One nanobody, one DUF4332 domain: reading the interface a residue at a time

The target is a DUF4332 domain-containing protein from Cyanobacteriota, with this sequence: MQGKSWPINKLPRLDETTRSRLESLGIQTTEDLLKKGQTAAGKSAIAHHLQQKPQQINKWLIMADLARVESVGCDYCGLLLHGGIASIEQLSQMHPQKLHRQILKLQVSLFKRKDYCPPVETVQKWIQEAKQLIINN

The parent sequence at the outset is a nanobody, numbered straight along the chain: EVQLVESGGGQVETGGSLRLSCQASGSTSNIIAMAWFRQRPGKEREFVATIIPDLGTITYGSSVKGRFTISRDNAKSTVYLQMNSLKPEDTAVYYCYARRGVTASWGQGTQVTVSS

All structures and binding outcomes here are computational estimates drawn from predicted interfaces; none has been measured in a laboratory.

What happens when an aromatic residue in CDR3 becomes a positively charged one? The first replacement is Tyr97Arg. In the parent sequence, Tyr97 lies against the target's Ser87 and Glu89 and hydrogen-bonds to both.

Result: computed binding goes down, and by a lot, so Tyr97 stays. The model finds no dependable placement for the altered binder, so there are no new contacts to read. Arg97 could in principle attract Glu89, but it lacks the aromatic ring, and that loss probably matters more.

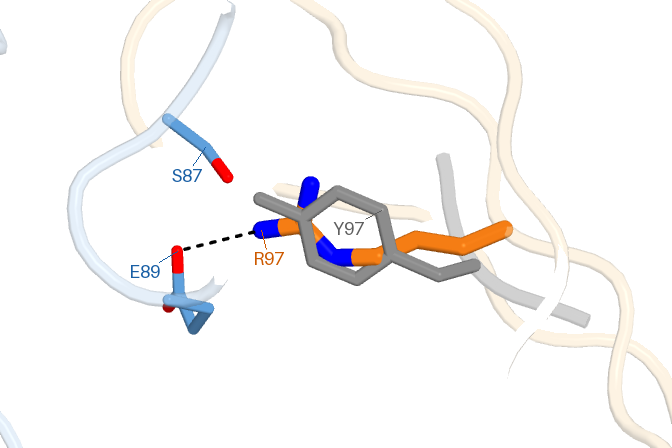
Tyr97Arg, with the old side chain in gray, the new one in orange and the target's Ser87 and Glu89 in blue. The close-ups each come from a single predicted structure, whose polar contacts are dashed; the text goes by what most predictions agree on, which may be fewer bonds.

Can a CDR2 residue use a longer polar side chain? This round makes the replacement Thr50Asn. Thr50 sits against the target's Gln90 without hydrogen-bonding to it.

Result: predicted binding is essentially unchanged, and Thr50 is kept. Asn50 hydrogen-bonds to Gln90 and to the backbone of Gly84 on the target. Elsewhere, the binder's Asn30 no longer packs on Thr39, nor Asp54 on Asn58. The new polar contacts may simply be offset by those losses.

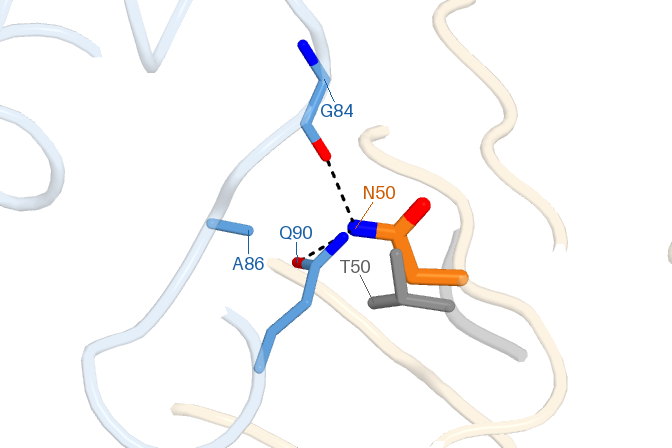
Thr50Asn, shown with the target's Gly84, Ala86 and Gln90.

How does CDR1 respond to a ring at position 30? The replacement is Asn30His. Asn30 hydrogen-bonds to the backbone of the target's Gln38 and packs on Thr39 and Ala40.

Result: predicted binding is weaker, so the parent sequence keeps Asn30. His30 still packs on Thr39 and Ala40 and now meets Lys43 as well, but the hydrogen bond to Gln38 is gone. Away from the site, the binder's Arg99 loses its salt bridge with Glu89. A likely factor is the bulk of the histidine ring, which brings it up against Lys43.

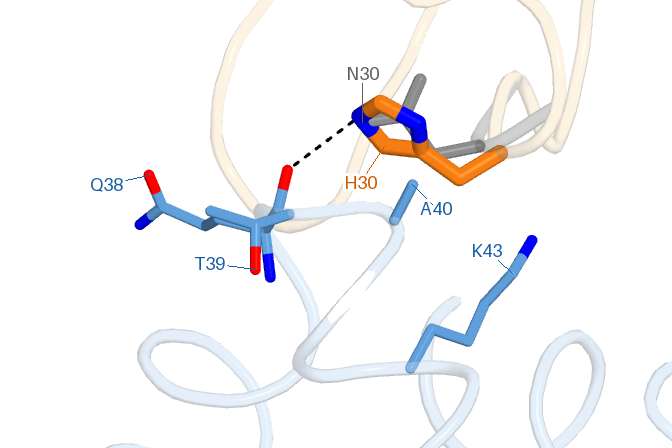
Asn30His, shown with the target's Gln38, Thr39, Ala40 and Lys43.

Is there room for a side chain where CDR3 has a glycine? Here the replacement is Gly101Asp. Gly101 only grazes the target's Leu34, Gly37 and Gln38.

Result: computed binding drops sharply, and Gly101 remains. No reliable pose emerges, so the contacts can't show what went wrong. One plausible reading is that glycine fits because it has no side chain, and aspartate adds bulk at a close approach.

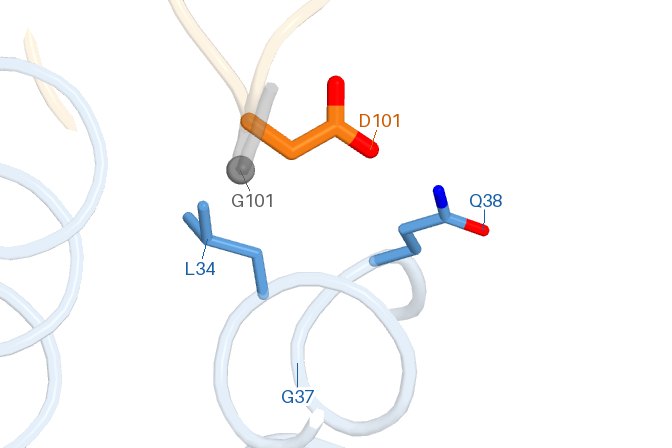
Gly101Asp, shown with the target's Leu34, Gly37 and Gln38.

Would a larger aromatic residue serve at position 97? This round tries Tyr97Trp. As before, Tyr97 both packs on and hydrogen-bonds to the target's Ser87 and Glu89.

Result: computed binding goes down, and Tyr97 is retained. Trp97 still packs on Ser87 and Glu89 but hydrogen-bonds to neither. The binder's Thr103 also loses its hydrogen bond to Gln38, while Glu46 gains one to Gln93 through its backbone and Val102 reaches Leu34. The ring alone is probably not enough beside these polar neighbors.

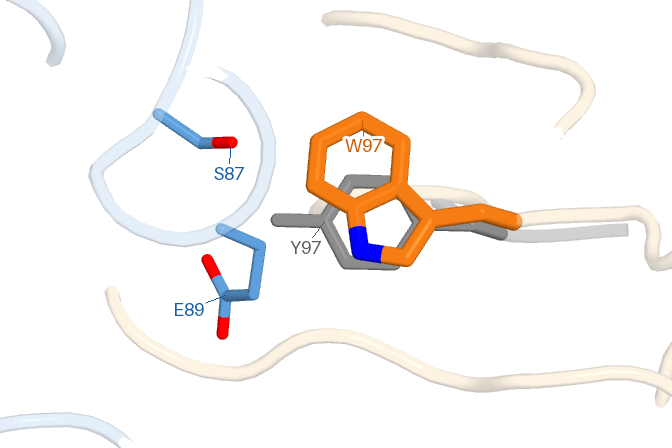
Tyr97Trp, shown with the target's Ser87 and Glu89.

Does a greasy CDR2 position accept a charge? The replacement is Ile52Arg. Ile52 packs on the target's Gly84 and Ala86.

Result: predicted binding is much weaker, and Ile52 stays in place. The model doesn't settle on a trustworthy pose. Arginine is long and charged, and it likely pays a price for being buried where a compact hydrophobic side chain met small, nonpolar residues.

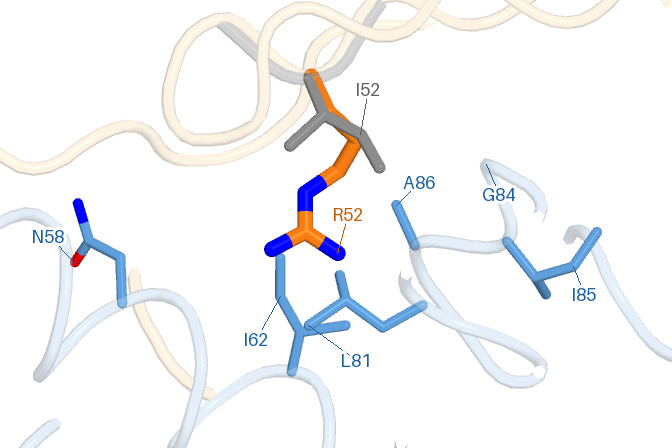
Ile52Arg, with the variant laid onto the earlier design's pose, near the target's Asn58, Ile62, Leu81, Gly84, Ile85 and Ala86.

What does one extra carbon do near the end of CDR3? This round brings Val102Ile. Val102 packs on the target's Met1 and Arg68, and its backbone hydrogen-bonds to Gln38.

Result: little changes in computed binding, and Val102 is kept. Ile102 holds Met1 and Arg68 and adds Leu34, but the backbone hydrogen bond to Gln38 disappears. The binder's Ile32 also picks up Leu61. Extra hydrophobic contact and a lost hydrogen bond may roughly cancel.

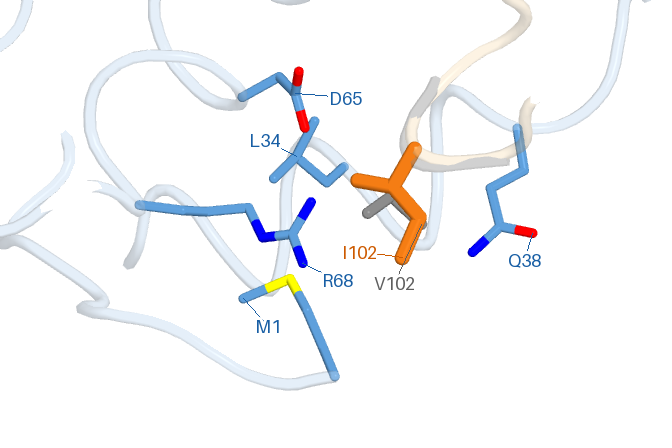
Val102Ile, shown with the target's Met1, Leu34, Gln38, Asp65 and Arg68.

Can CDR2 carry a negative charge at position 57? The replacement is Thr57Asp. Thr57 packs on the target's Gly84.

Result: predicted binding is weaker, so Thr57 remains. With no dependable pose, the contacts offer no direct explanation. Perhaps the charge is costly because the one residue Thr57 touched, a glycine, has no opposite charge to offer.

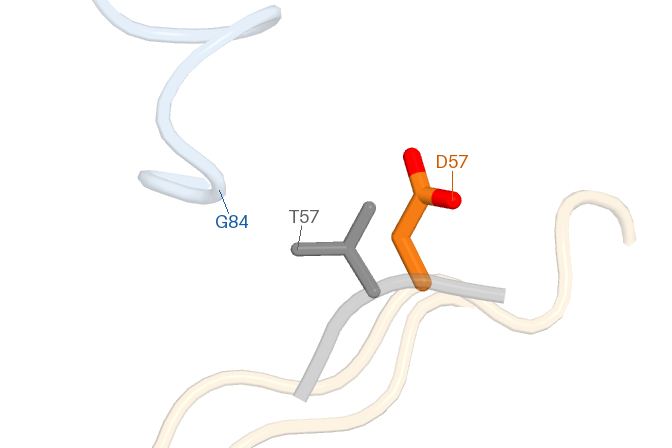
Thr57Asp, shown with the target's Gly84.

Is there space to fill beside a small CDR1 residue? The replacement is Ala33Val. Ala33 just brushes the target's Ala86.

Result: computed binding goes up, and Val33 joins the parent sequence. It packs on both Ile62 and Ala86, and the binder's Val102 gains Leu34. Some packing is lost in CDR2: Ile52 on Gly84, Asp54 on Asn58 and Leu55 on Leu81. The likely benefit is the larger hydrophobic side chain meeting hydrophobic neighbors.

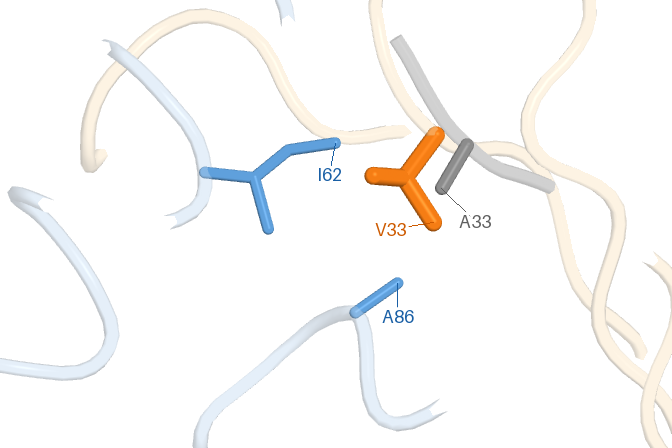
Ala33Val, shown with the target's Ile62 and Ala86.

Does a hydroxyl-bearing residue in CDR3 need its methyl group? This round makes the replacement Thr103Ser. Thr103 hydrogen-bonds to the target's Gln38.

Result: predicted binding holds about level, and Thr103 stays. Ser103 makes the same hydrogen bond to Gln38, which fits the idea that the hydroxyl shared by both residues is what counts.

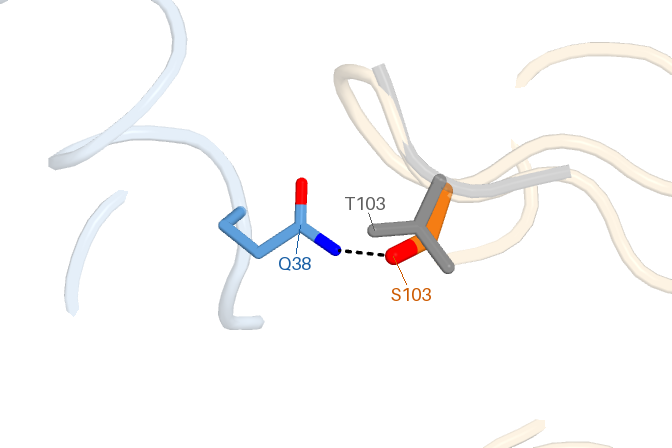
Thr103Ser, shown with the target's Gln38.

What if position 30 becomes smaller? The replacement is Asn30Ser. Asn30 hydrogen-bonds to the backbone of the target's Gln38 and packs on Thr39 and Ala40.

Result: predicted binding is far stronger, and Ser30 is carried forward. It keeps the packing on Thr39 and Ala40 but gives up the hydrogen bond to Gln38. The contacts alone don't account for so large a gain; a compact, uncharged side chain may simply fit this surface more easily.

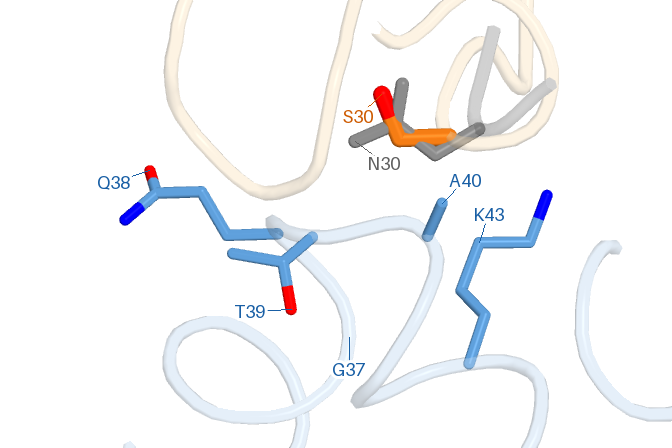
Asn30Ser, shown with the target's Gly37, Gln38, Thr39, Ala40 and Lys43.

Does a proline at the tip of CDR2 help or hinder? This round brings Pro53Ile. Pro53 makes no steady contact with the target.

Result: computed binding rises again, and Ile53 enters the parent sequence. Its backbone hydrogen-bonds to the target's Asn58. Other contacts shift too: the binder's Glu44 forms a salt bridge with Lys131, Asp54 packs on Pro54, and Val102 regains its backbone hydrogen bond to Gln38, while Ser29, Phe37 and Phe47 each lose a contact. Removing proline's rigid ring probably lets the backbone settle closer to Asn58.

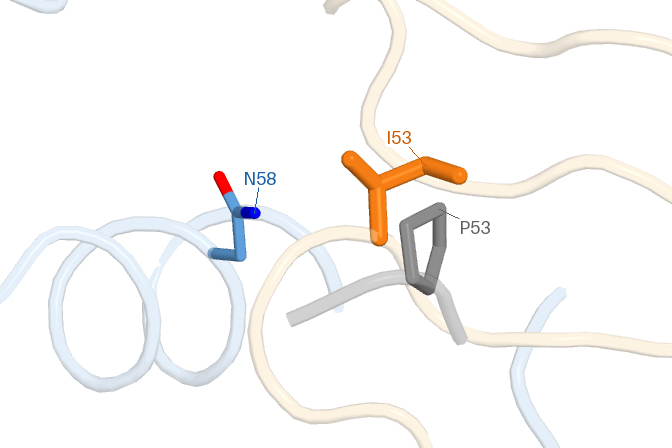
Pro53Ile, shown with the target's Asn58.

How does position 97 take a negative charge? The replacement is Tyr97Glu. In the current parent sequence, Tyr97 packs on the target's Ser87 and Glu89 and hydrogen-bonds to Glu89.

Result: predicted binding weakens, and Tyr97 is kept. Glu97 loses those contacts and sits near Glu89, a residue of the same charge. Repulsion between the two is a reasonable explanation.

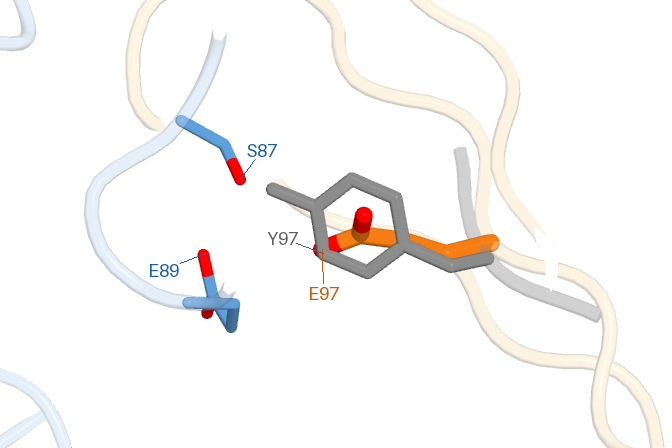
Tyr97Glu, shown with the target's Ser87 and Glu89.

Can a long hydrophobic side chain find a grip at the edge of CDR1? This round tries Ser29Met. Ser29 makes only slight contact with the target's Ala40 and Lys43.

Result: computed binding stays about where it was, and Ser29 is retained. Met29 has the same slight contact with Ala40 and Lys43, so the added length seems to gain no real hold.

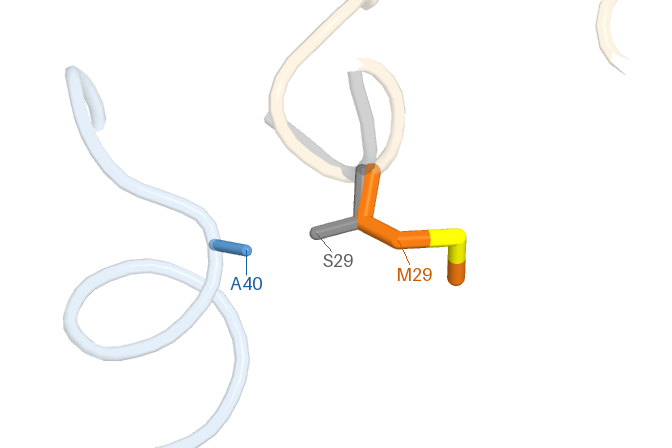
Ser29Met, shown with the target's Ala40.

Would a hydrophobic side chain suit position 101? The replacement is Gly101Val. Gly101 lightly touches the target's Leu34, Gly37, Gln38 and Asp65.

Result: predicted binding falls steeply, and Gly101 stays. Val101 does pack on Leu34, Gln38 and Leu61, yet the binder's Ile32 loses Leu61, Asp54 loses Pro54 and Arg99 loses its packing on Asp65. The added bulk probably pushes neighboring contacts out of place.

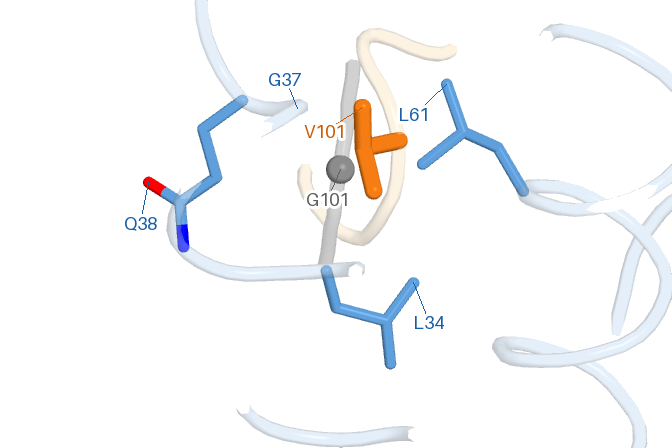
Gly101Val, shown with the target's Leu34, Gly37, Gln38 and Leu61.

The best design overall carries Ala33Val, Asn30Ser and Pro53Ile, and its predicted binding is far stronger than that of the starting nanobody: EVQLVESGGGQVETGGSLRLSCQASGSTSSIIVMAWFRQRPGKEREFVATIIIDLGTITYGSSVKGRFTISRDNAKSTVYLQMNSLKPEDTAVYYCYARRGVTASWGQGTQVTVSS

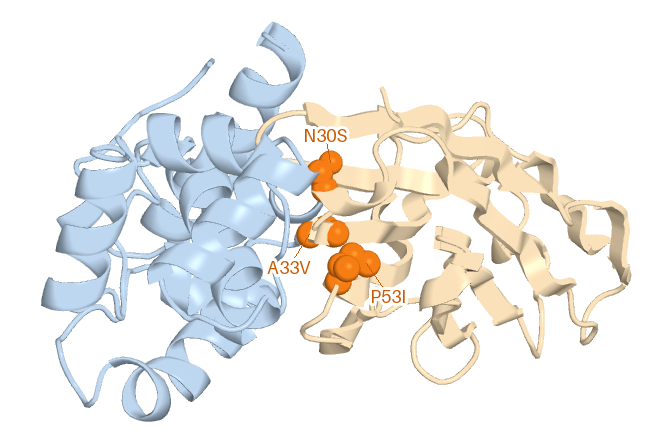
The whole final complex, with the target in pale blue, the binder in pale orange and the side chains that differ from the start as orange spheres.

What does this target want from a binder? The predictions favor compact hydrophobic side chains against Ile62 and Ala86, where Val33 improves on alanine and Ile52 should not give way to arginine. Beside Ser87 and Glu89 they favor tyrosine at position 97, which offers both a ring and hydrogen bonding; arginine, tryptophan and glutamate all do worse.

Position 101 calls for glycine, since both a charged and a hydrophobic side chain cost a great deal. Position 30 favors small serine over asparagine, and histidine is a poor choice there, though the reason for serine's advantage remains unclear. At position 53, isoleucine is preferred to proline, perhaps for the sake of the backbone. An aspartate at position 57 is best avoided.

Positions 29, 50, 102 and 103 tolerate the modest changes tried, with a hydroxyl at 103 keeping its bond to Gln38. Arg99, which pairs with the target's acidic Asp65 and Glu89 in the final model, was never varied; its charge looks well suited, but that remains an inference.